Student: The target is an ANTAR domain-containing protein from Streptomyces, with this sequence: MESHANELPGAVPEPENHAVDQINELRSKVAQLENAVDSHAVIDQAIGIIVAVGRLTPGQAWDLLREASMSTNIKLRHVAELVVTWGVTGKLAADIREELATRLNGST

The starting design is a 71-residue minibinder: SVSDLPKAELLEKAQQFKELAANFSGKDRKELEFYIKKFEEGIEKGDKDNIDNWFDKLITALKVAIWKMAQ

Co-folded model of the target and the binder:
Amino acid sequence: MESHANELPGAVPEPENHAVDQINELRSKVAQLENAVDSHAVIDQAIGIIVAVGRLTPGQAWDLLREASMSTNIKLRHVAELVVTWGVTGKLAADIREELATRLNGST
Amino acid sequence: SVSDLPKAELLEKAQQFKELAANFSGKDRKELEFYIKKFEEGIEKGDKDNIDNWFDKLITALKVAIWKMAQ
């Protein structure tokens, strides 16, 4: 007979239960919309790379990615693909190089 | 690709985005409402590239707006 340690005794108090519930509900609804297609994962990956490389918040990384897409007139997904390729290879496509370099340097 | 969905399903997703946007205010809400309008315009024109592009912007903007709310 195997005996396992129980889960931690008692629930850890949460500072704002109704706020946490609202946030979780919103996240679930967005996830449901996102799961209708498989294509959005690359944008999340690009945001993560920009967060790590630039030491930015997710909101700042989104501002960077959005602005790079808009100023170059390149689709958001394609900019994200170029960022992911940069994360893998270290080579940033010339199409967006100036936009990303300016924004990453300016935000340090 | 979301743009491959029937128009009726795309319009239902637009309604779901509107309901989500109502939870925000200020610049976040204005940004979301603008993207929803552009998404709906793409649906009405049958412009698959615009439908996909504005859908991606909506999902990402919502995730960021929710993250701000959680801070």

How does it sit on the target?

Tutor: It has three helices, but no reliable placement on the target. All structures and binding outcomes here are computed rather than measured. Each mutant is built on the best design so far, the parent sequence, and compared with it.

Student: Is the E12D mutant a stronger binder than the parent sequence?

Tutor: No, it is predicted to be about equivalent. Binder Glu12 in helix 1 becomes shorter but stays negative, and the placement remains uncertain.

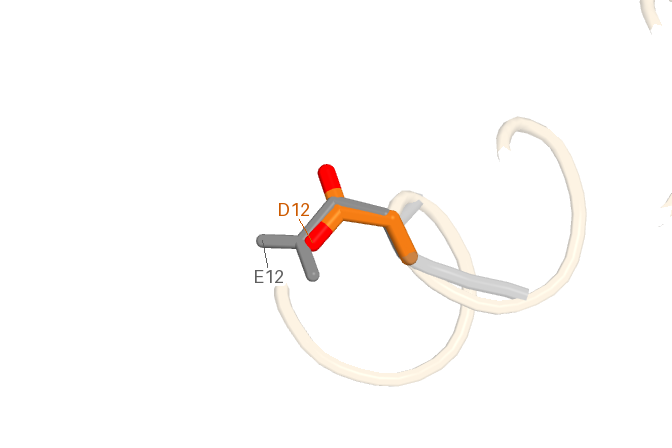
E12D is shown with the old side chain gray and the new one orange; target residues, blue in close-ups, are too distant to appear. Dashes in these pictures mark polar contacts in a single prediction; only those that persist from model to model count as bonds in the text.

Student: Does E31W lose affinity for the target?

Tutor: No, predicted affinity is preserved. A large aromatic ring replaces an acid in the binder's helix 2 without establishing a clear binding mode, so Glu31 stays.

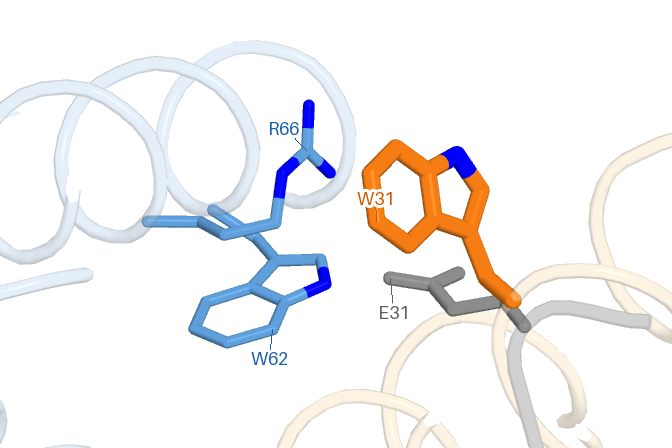
E31W is shown with target Trp62 and Arg66.

Student: What would you expect I66Y to do to binding?

Tutor: Probably nothing. A phenol ring replaces a branched hydrocarbon in helix 3, but the binder still has no settled position.

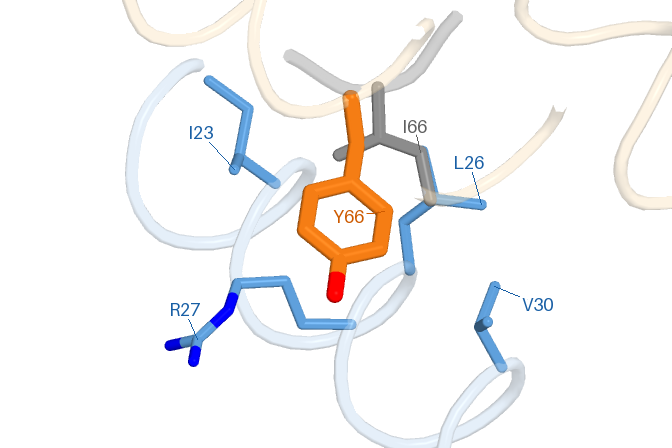
I66Y is shown with target Ile23, Leu26, Arg27 and Val30.

Student: Does E31V together with K63G make a stronger binder?

Tutor: No, a weaker one is predicted. The binder loses charges in helices 2 and 3. Glycine and valine both suit helices less well than the residues they replace, which may matter, but there are no trustworthy contacts and neither mutation can be blamed alone.

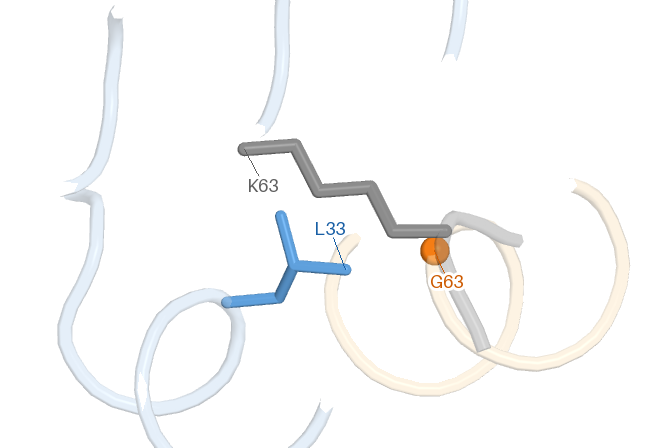
K63G is shown with target Leu33, the old binder overlaid on the new pose.

Student: Does the mutant with L20I and V64M lose affinity?

Tutor: No, modelled affinity holds. Both swaps, in binder helices 1 and 3, keep hydrophobic character, and the docking remains unresolved.

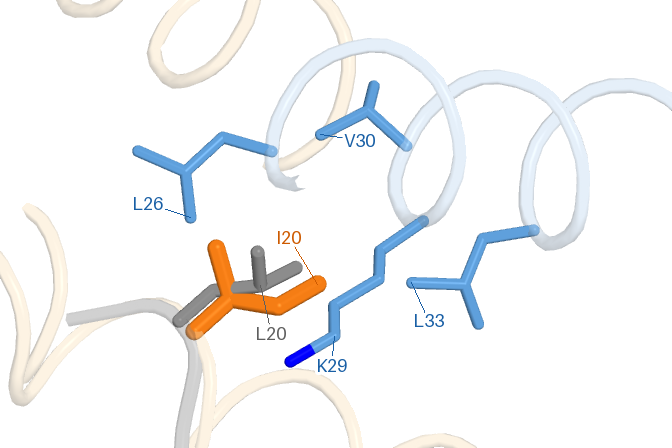
L20I is shown with target Leu26, Lys29, Val30 and Leu33.

Student: What should I expect from I66L?

Tutor: Probably no change in predicted binding. Moving the branch point of binder Ile66 leaves the pose as doubtful as tyrosine does.

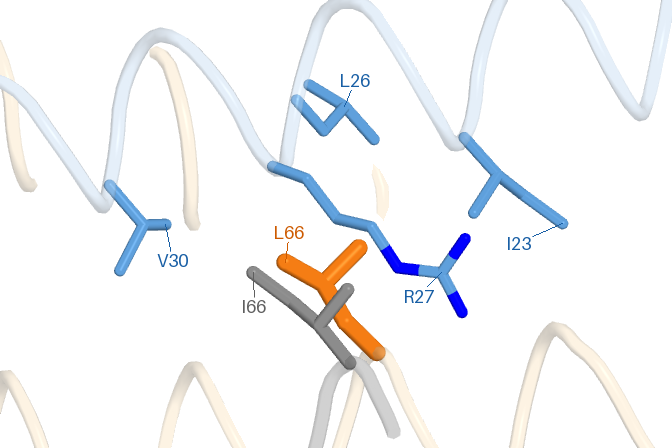
I66L is shown with target Ile23, Leu26, Arg27 and Val30.

Student: Is A70D stronger than the parent sequence?

Tutor: No, it is computed to be about equal. It adds a negative charge near the end of the binder's helix 3, with no dependable partner in view.

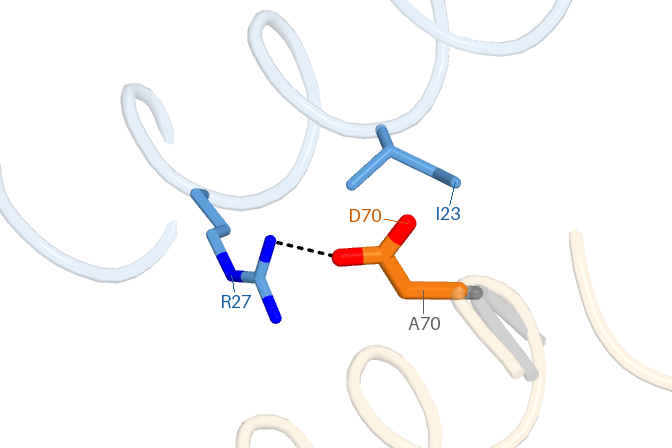
A70D is shown with target Ile23 and Arg27.

Student: Does A70V cost any affinity?

Tutor: No, predicted affinity is maintained. Extra hydrophobic bulk here does not settle the binder either, so the starting design remains the parent sequence.

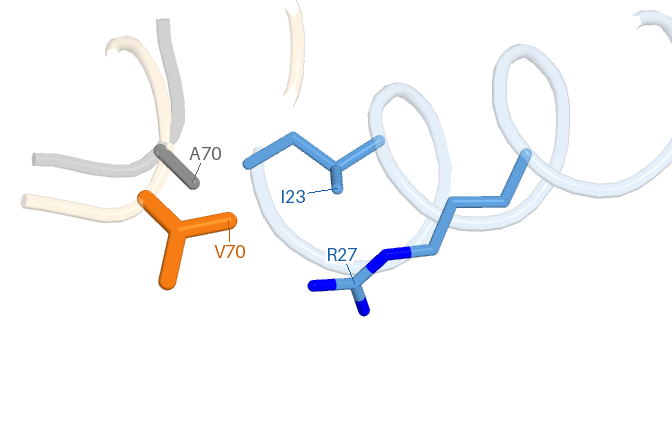
A70V is shown with target Ile23 and Arg27.

Student: What would A61L and W67R do together?

Tutor: They are expected to strengthen binding, and both are carried forward. In the binder's helix 3, a small side chain grows and an aromatic one becomes charged. The binder now takes up a definite position, yet neither Leu61 nor Arg67 touches the target consistently. Their contacts do not explain the gain, and neither earns the credit alone.

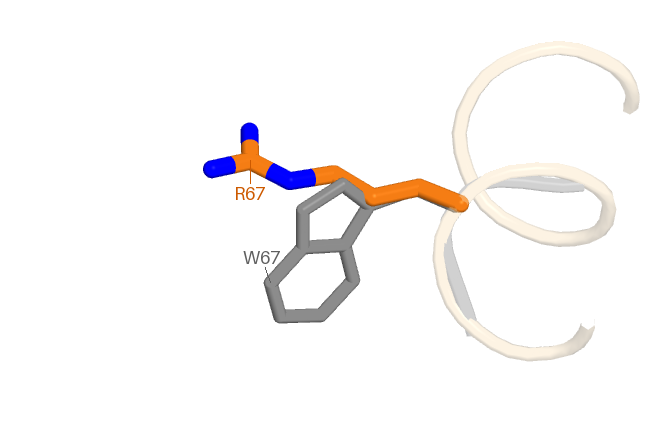
W67R is shown with the old binder overlaid on the new pose and no target residue near enough to draw.

Student: Is K57F stronger than this new parent sequence?

Tutor: Yes, it is predicted to be stronger, and it is kept. Binder Lys57 in helix 3 has no lasting contact, whereas Phe57 nestles against target Trp62, Arg66, Met70 and Leu76. The ring plausibly covers a largely nonpolar patch, to which even arginine can contribute its hydrocarbon stem.

The binder also shifts. Its Leu20 meets target Val30, and its Lys27 forms a salt bridge with target Asp63 while approaching the target's like-charged Arg66. Binder Leu5 leaves target His40, and binder Ile59 and Lys63 leave target Val30.

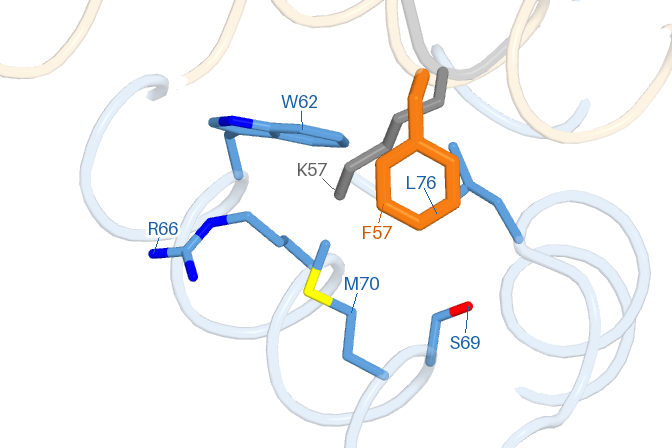
K57F is shown with target Trp62, Arg66, Ser69, Met70 and Leu76, the old binder overlaid on the new pose.

Student: Does Y35F lose affinity?

Tutor: Yes, the predicted loss is large. Binder Tyr35 in helix 2 rests against target Trp62 and Met70, while phenylalanine, lacking only the hydroxyl, holds no stable contact. Binder Lys13 leaves target Ala36, and binder Lys27 parts from target Asp63 and Arg66, although binder Ile59 and Lys63 return to target Val30. This wider rearrangement may account for the loss. Tyrosine stays.

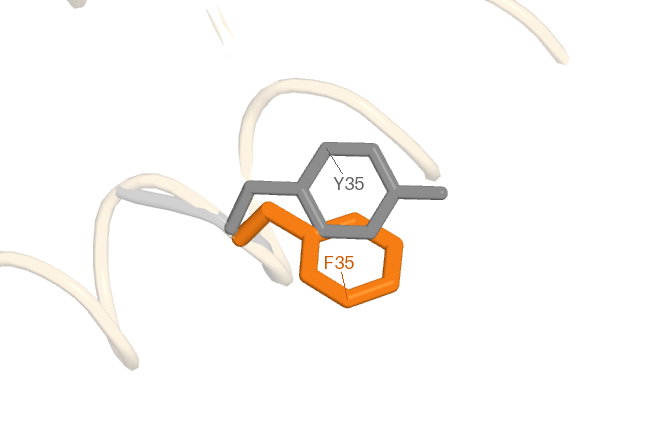
Y35F is shown with the old binder overlaid on the new pose and no target residue in drawing range.

Student: What would you expect of F24I?

Tutor: Probably weaker binding, by the prediction. Binder Phe24, in a loop, only grazes target Leu26, and isoleucine loses that touch. Binder Tyr35 and Lys63 also stop packing against target Met70 and Glu34, respectively, and binder Thr60 loses its hydrogen bond to target His40. The ring may help position the binder's helices, and it is retained.

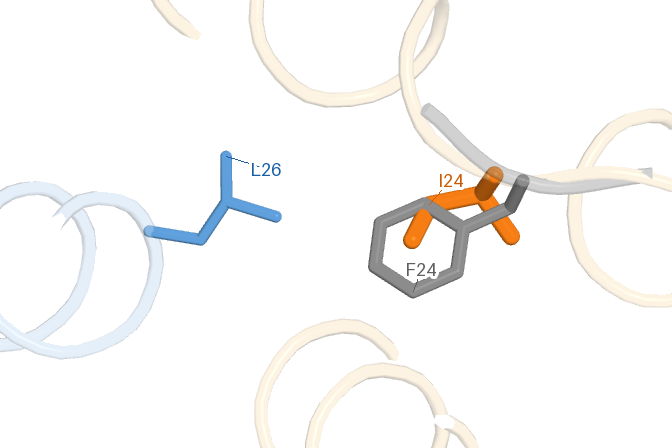
F24I is shown with target Leu26.

Student: Is the F57W mutant a stronger binder?

Tutor: No, it is modelled as weaker, so binder Phe57 stays. Tryptophan meets the same target residues, Trp62, Arg66, Met70 and Leu76, but its bulk may displace the binder. Binder Lys13 loses target Ala36, and binder Lys27 loses its salt bridge to target Asp63. Binder Glu31 moves away from that same acid, and binder Ile59 and Lys63 gain target Val30, apparently without compensating.

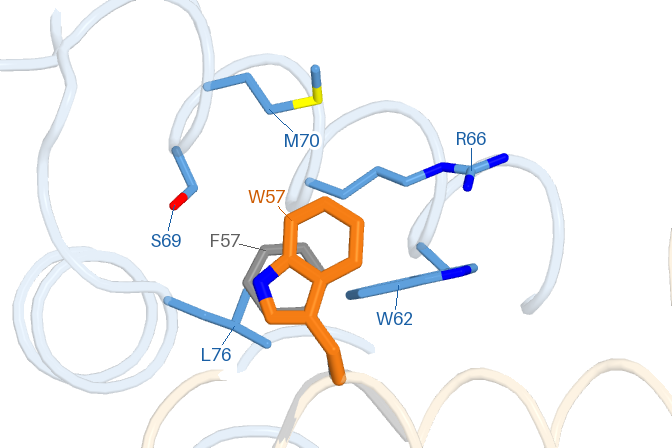
F57W is shown with target Trp62, Arg66, Ser69, Met70 and Leu76.

Student: Does D49L give up any affinity?

Tutor: Yes, predicted affinity falls. Binder Asp49 in helix 3 lies against target Lys75 and forms a salt bridge with it. Leucine cannot pair with that charge and finds no consistent partner, while binder Tyr35 loses target Met70. The charge pair seems useful, and aspartate remains.

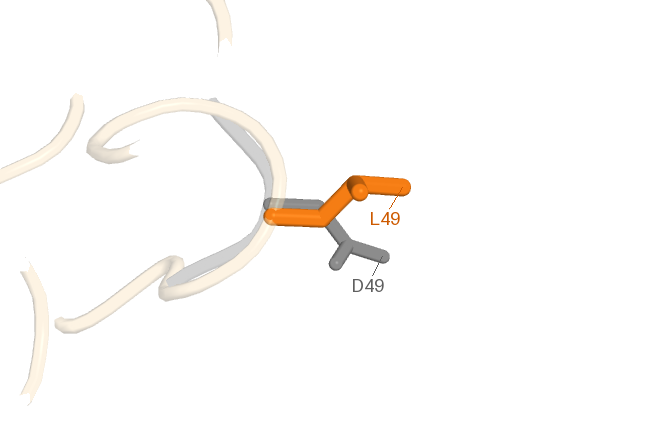
D49L is shown with the old binder overlaid on the new pose and no target residue close enough to appear.

Student: What is R67F likely to do to binding?

Tutor: It is predicted to strengthen it greatly, and it joins the parent sequence. Binder Arg67 in helix 3 by now touches target Pro58, as does Phe67, but an aromatic face probably suits proline's ring better. Other contacts appear too: binder Glu31 hydrogen-bonds to target Trp62, binder Phe55 meets target Ala36, and binder Val64 reaches target Pro58. That suggests a closer fit along the interface.

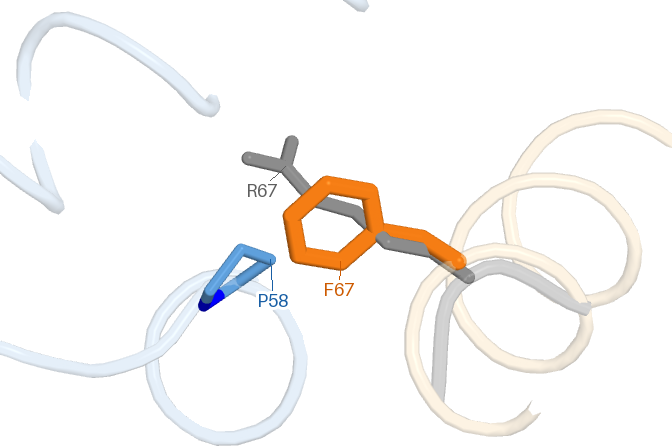
R67F is shown with target Pro58.

Student: Does L62T bind more strongly than that parent sequence?

Tutor: Yes, stronger binding is predicted, and it is carried forward. At binder position 62 in helix 3, both leucine and threonine touch target Val30. Binder Lys63 now reaches that valine too, while binder Leu20 leaves it. The smaller side chain may let helix 3 sit closer.

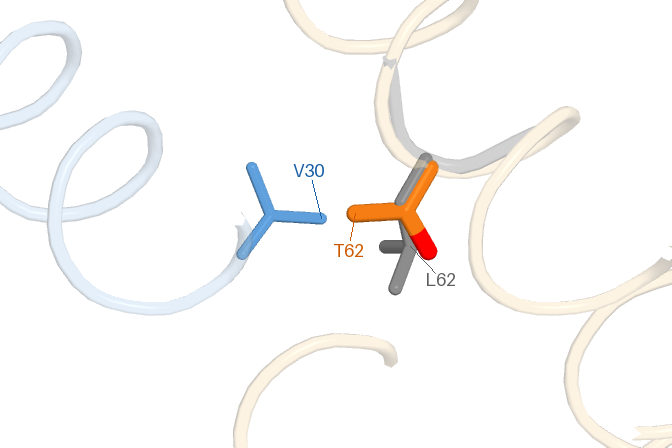
L62T is shown with target Val30.

Student: Does A70V lose affinity in this background?

Tutor: No, computed affinity is about the same. Binder Ala70 already touches target Ile23, and valine does likewise with no evident benefit from its bulk. Alanine stays.

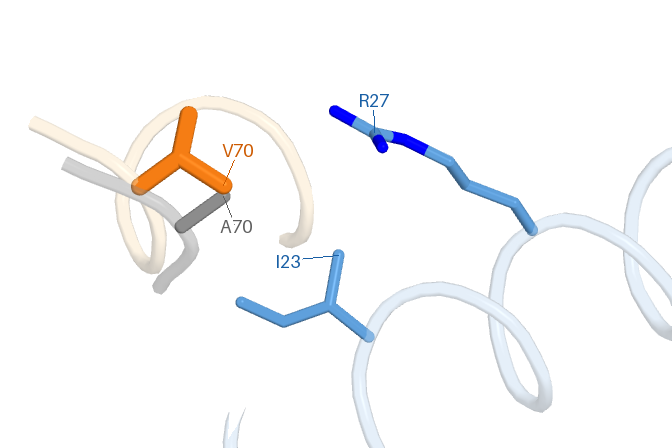
A70V is shown with target Ile23 and Arg27.

Student: What would you expect Y35L to do?

Tutor: Probably nothing to predicted binding, so it is not adopted. Binder Tyr35 lies against target Trp62, whereas leucine only brushes target Met70. Neither ring nor hydroxyl therefore seems essential in this parent sequence. The contacts do not explain why phenylalanine fares so much worse, though that mutant has a different parent.

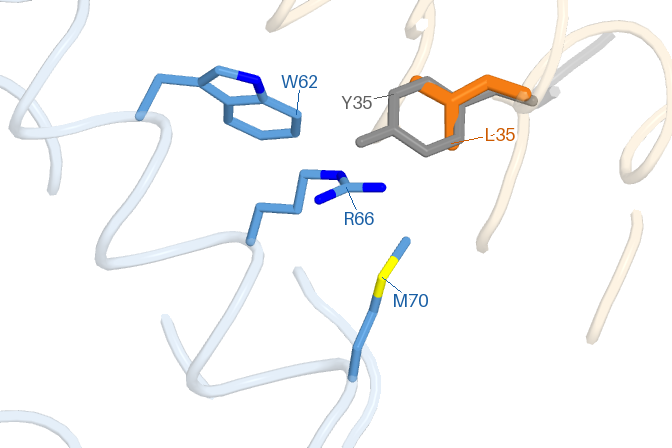
Y35L is shown with target Trp62, Arg66 and Met70.

Student: Which design comes out best overall?

Tutor: The one carrying K57F, A61L, L62T and W67F, the last by way of arginine. It is predicted to bind far better than the start, with a confidently modelled interface. Its sequence is: SVSDLPKAELLEKAQQFKELAANFSGKDRKELEFYIKKFEEGIEKGDKDNIDNWFDFLITLTKVAIFKMAQ

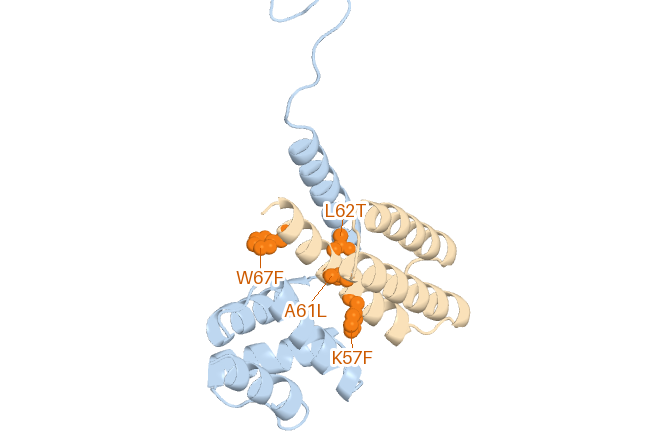
The final complex is shown with the target pale blue, the binder pale orange and the side chains that differ from the start as orange spheres.

Student: What does this target want from a binder?

Tutor: The predictions favor a largely hydrophobic face on helix 3, with binder Phe57 against target Trp62, Arg66, Met70 and Leu76, and binder Phe67 against target Pro58. Binder Leu61 and Val64 also cover target Trp62, and the compact binder Thr62 is preferred to leucine beside target Val30. Binder Phe55, Ile59, Ile66 and Met69, helped by helix 1, line the target stretch from Ile23 to His40.

Matched polar groups surround that packing. Binder Asp49 pairs with target Lys75, binder Asp56 with target Arg77, binder Lys27 with target Asp63, and binder Lys63 with target Glu34 and Asp44. Binder Glu31 and Thr60 hydrogen-bond to target Trp62 and His40, respectively, though most of these polar contacts are not tested singly in the docked design.

On the binder, the predictions argue against lysine or the bulkier tryptophan at 57, arginine at 67, leucine in place of Asp49, isoleucine in place of Phe24 and, at least in the background tried, phenylalanine at 35. They favor side chains sized to each nonpolar patch, with the surrounding charge pairs intact.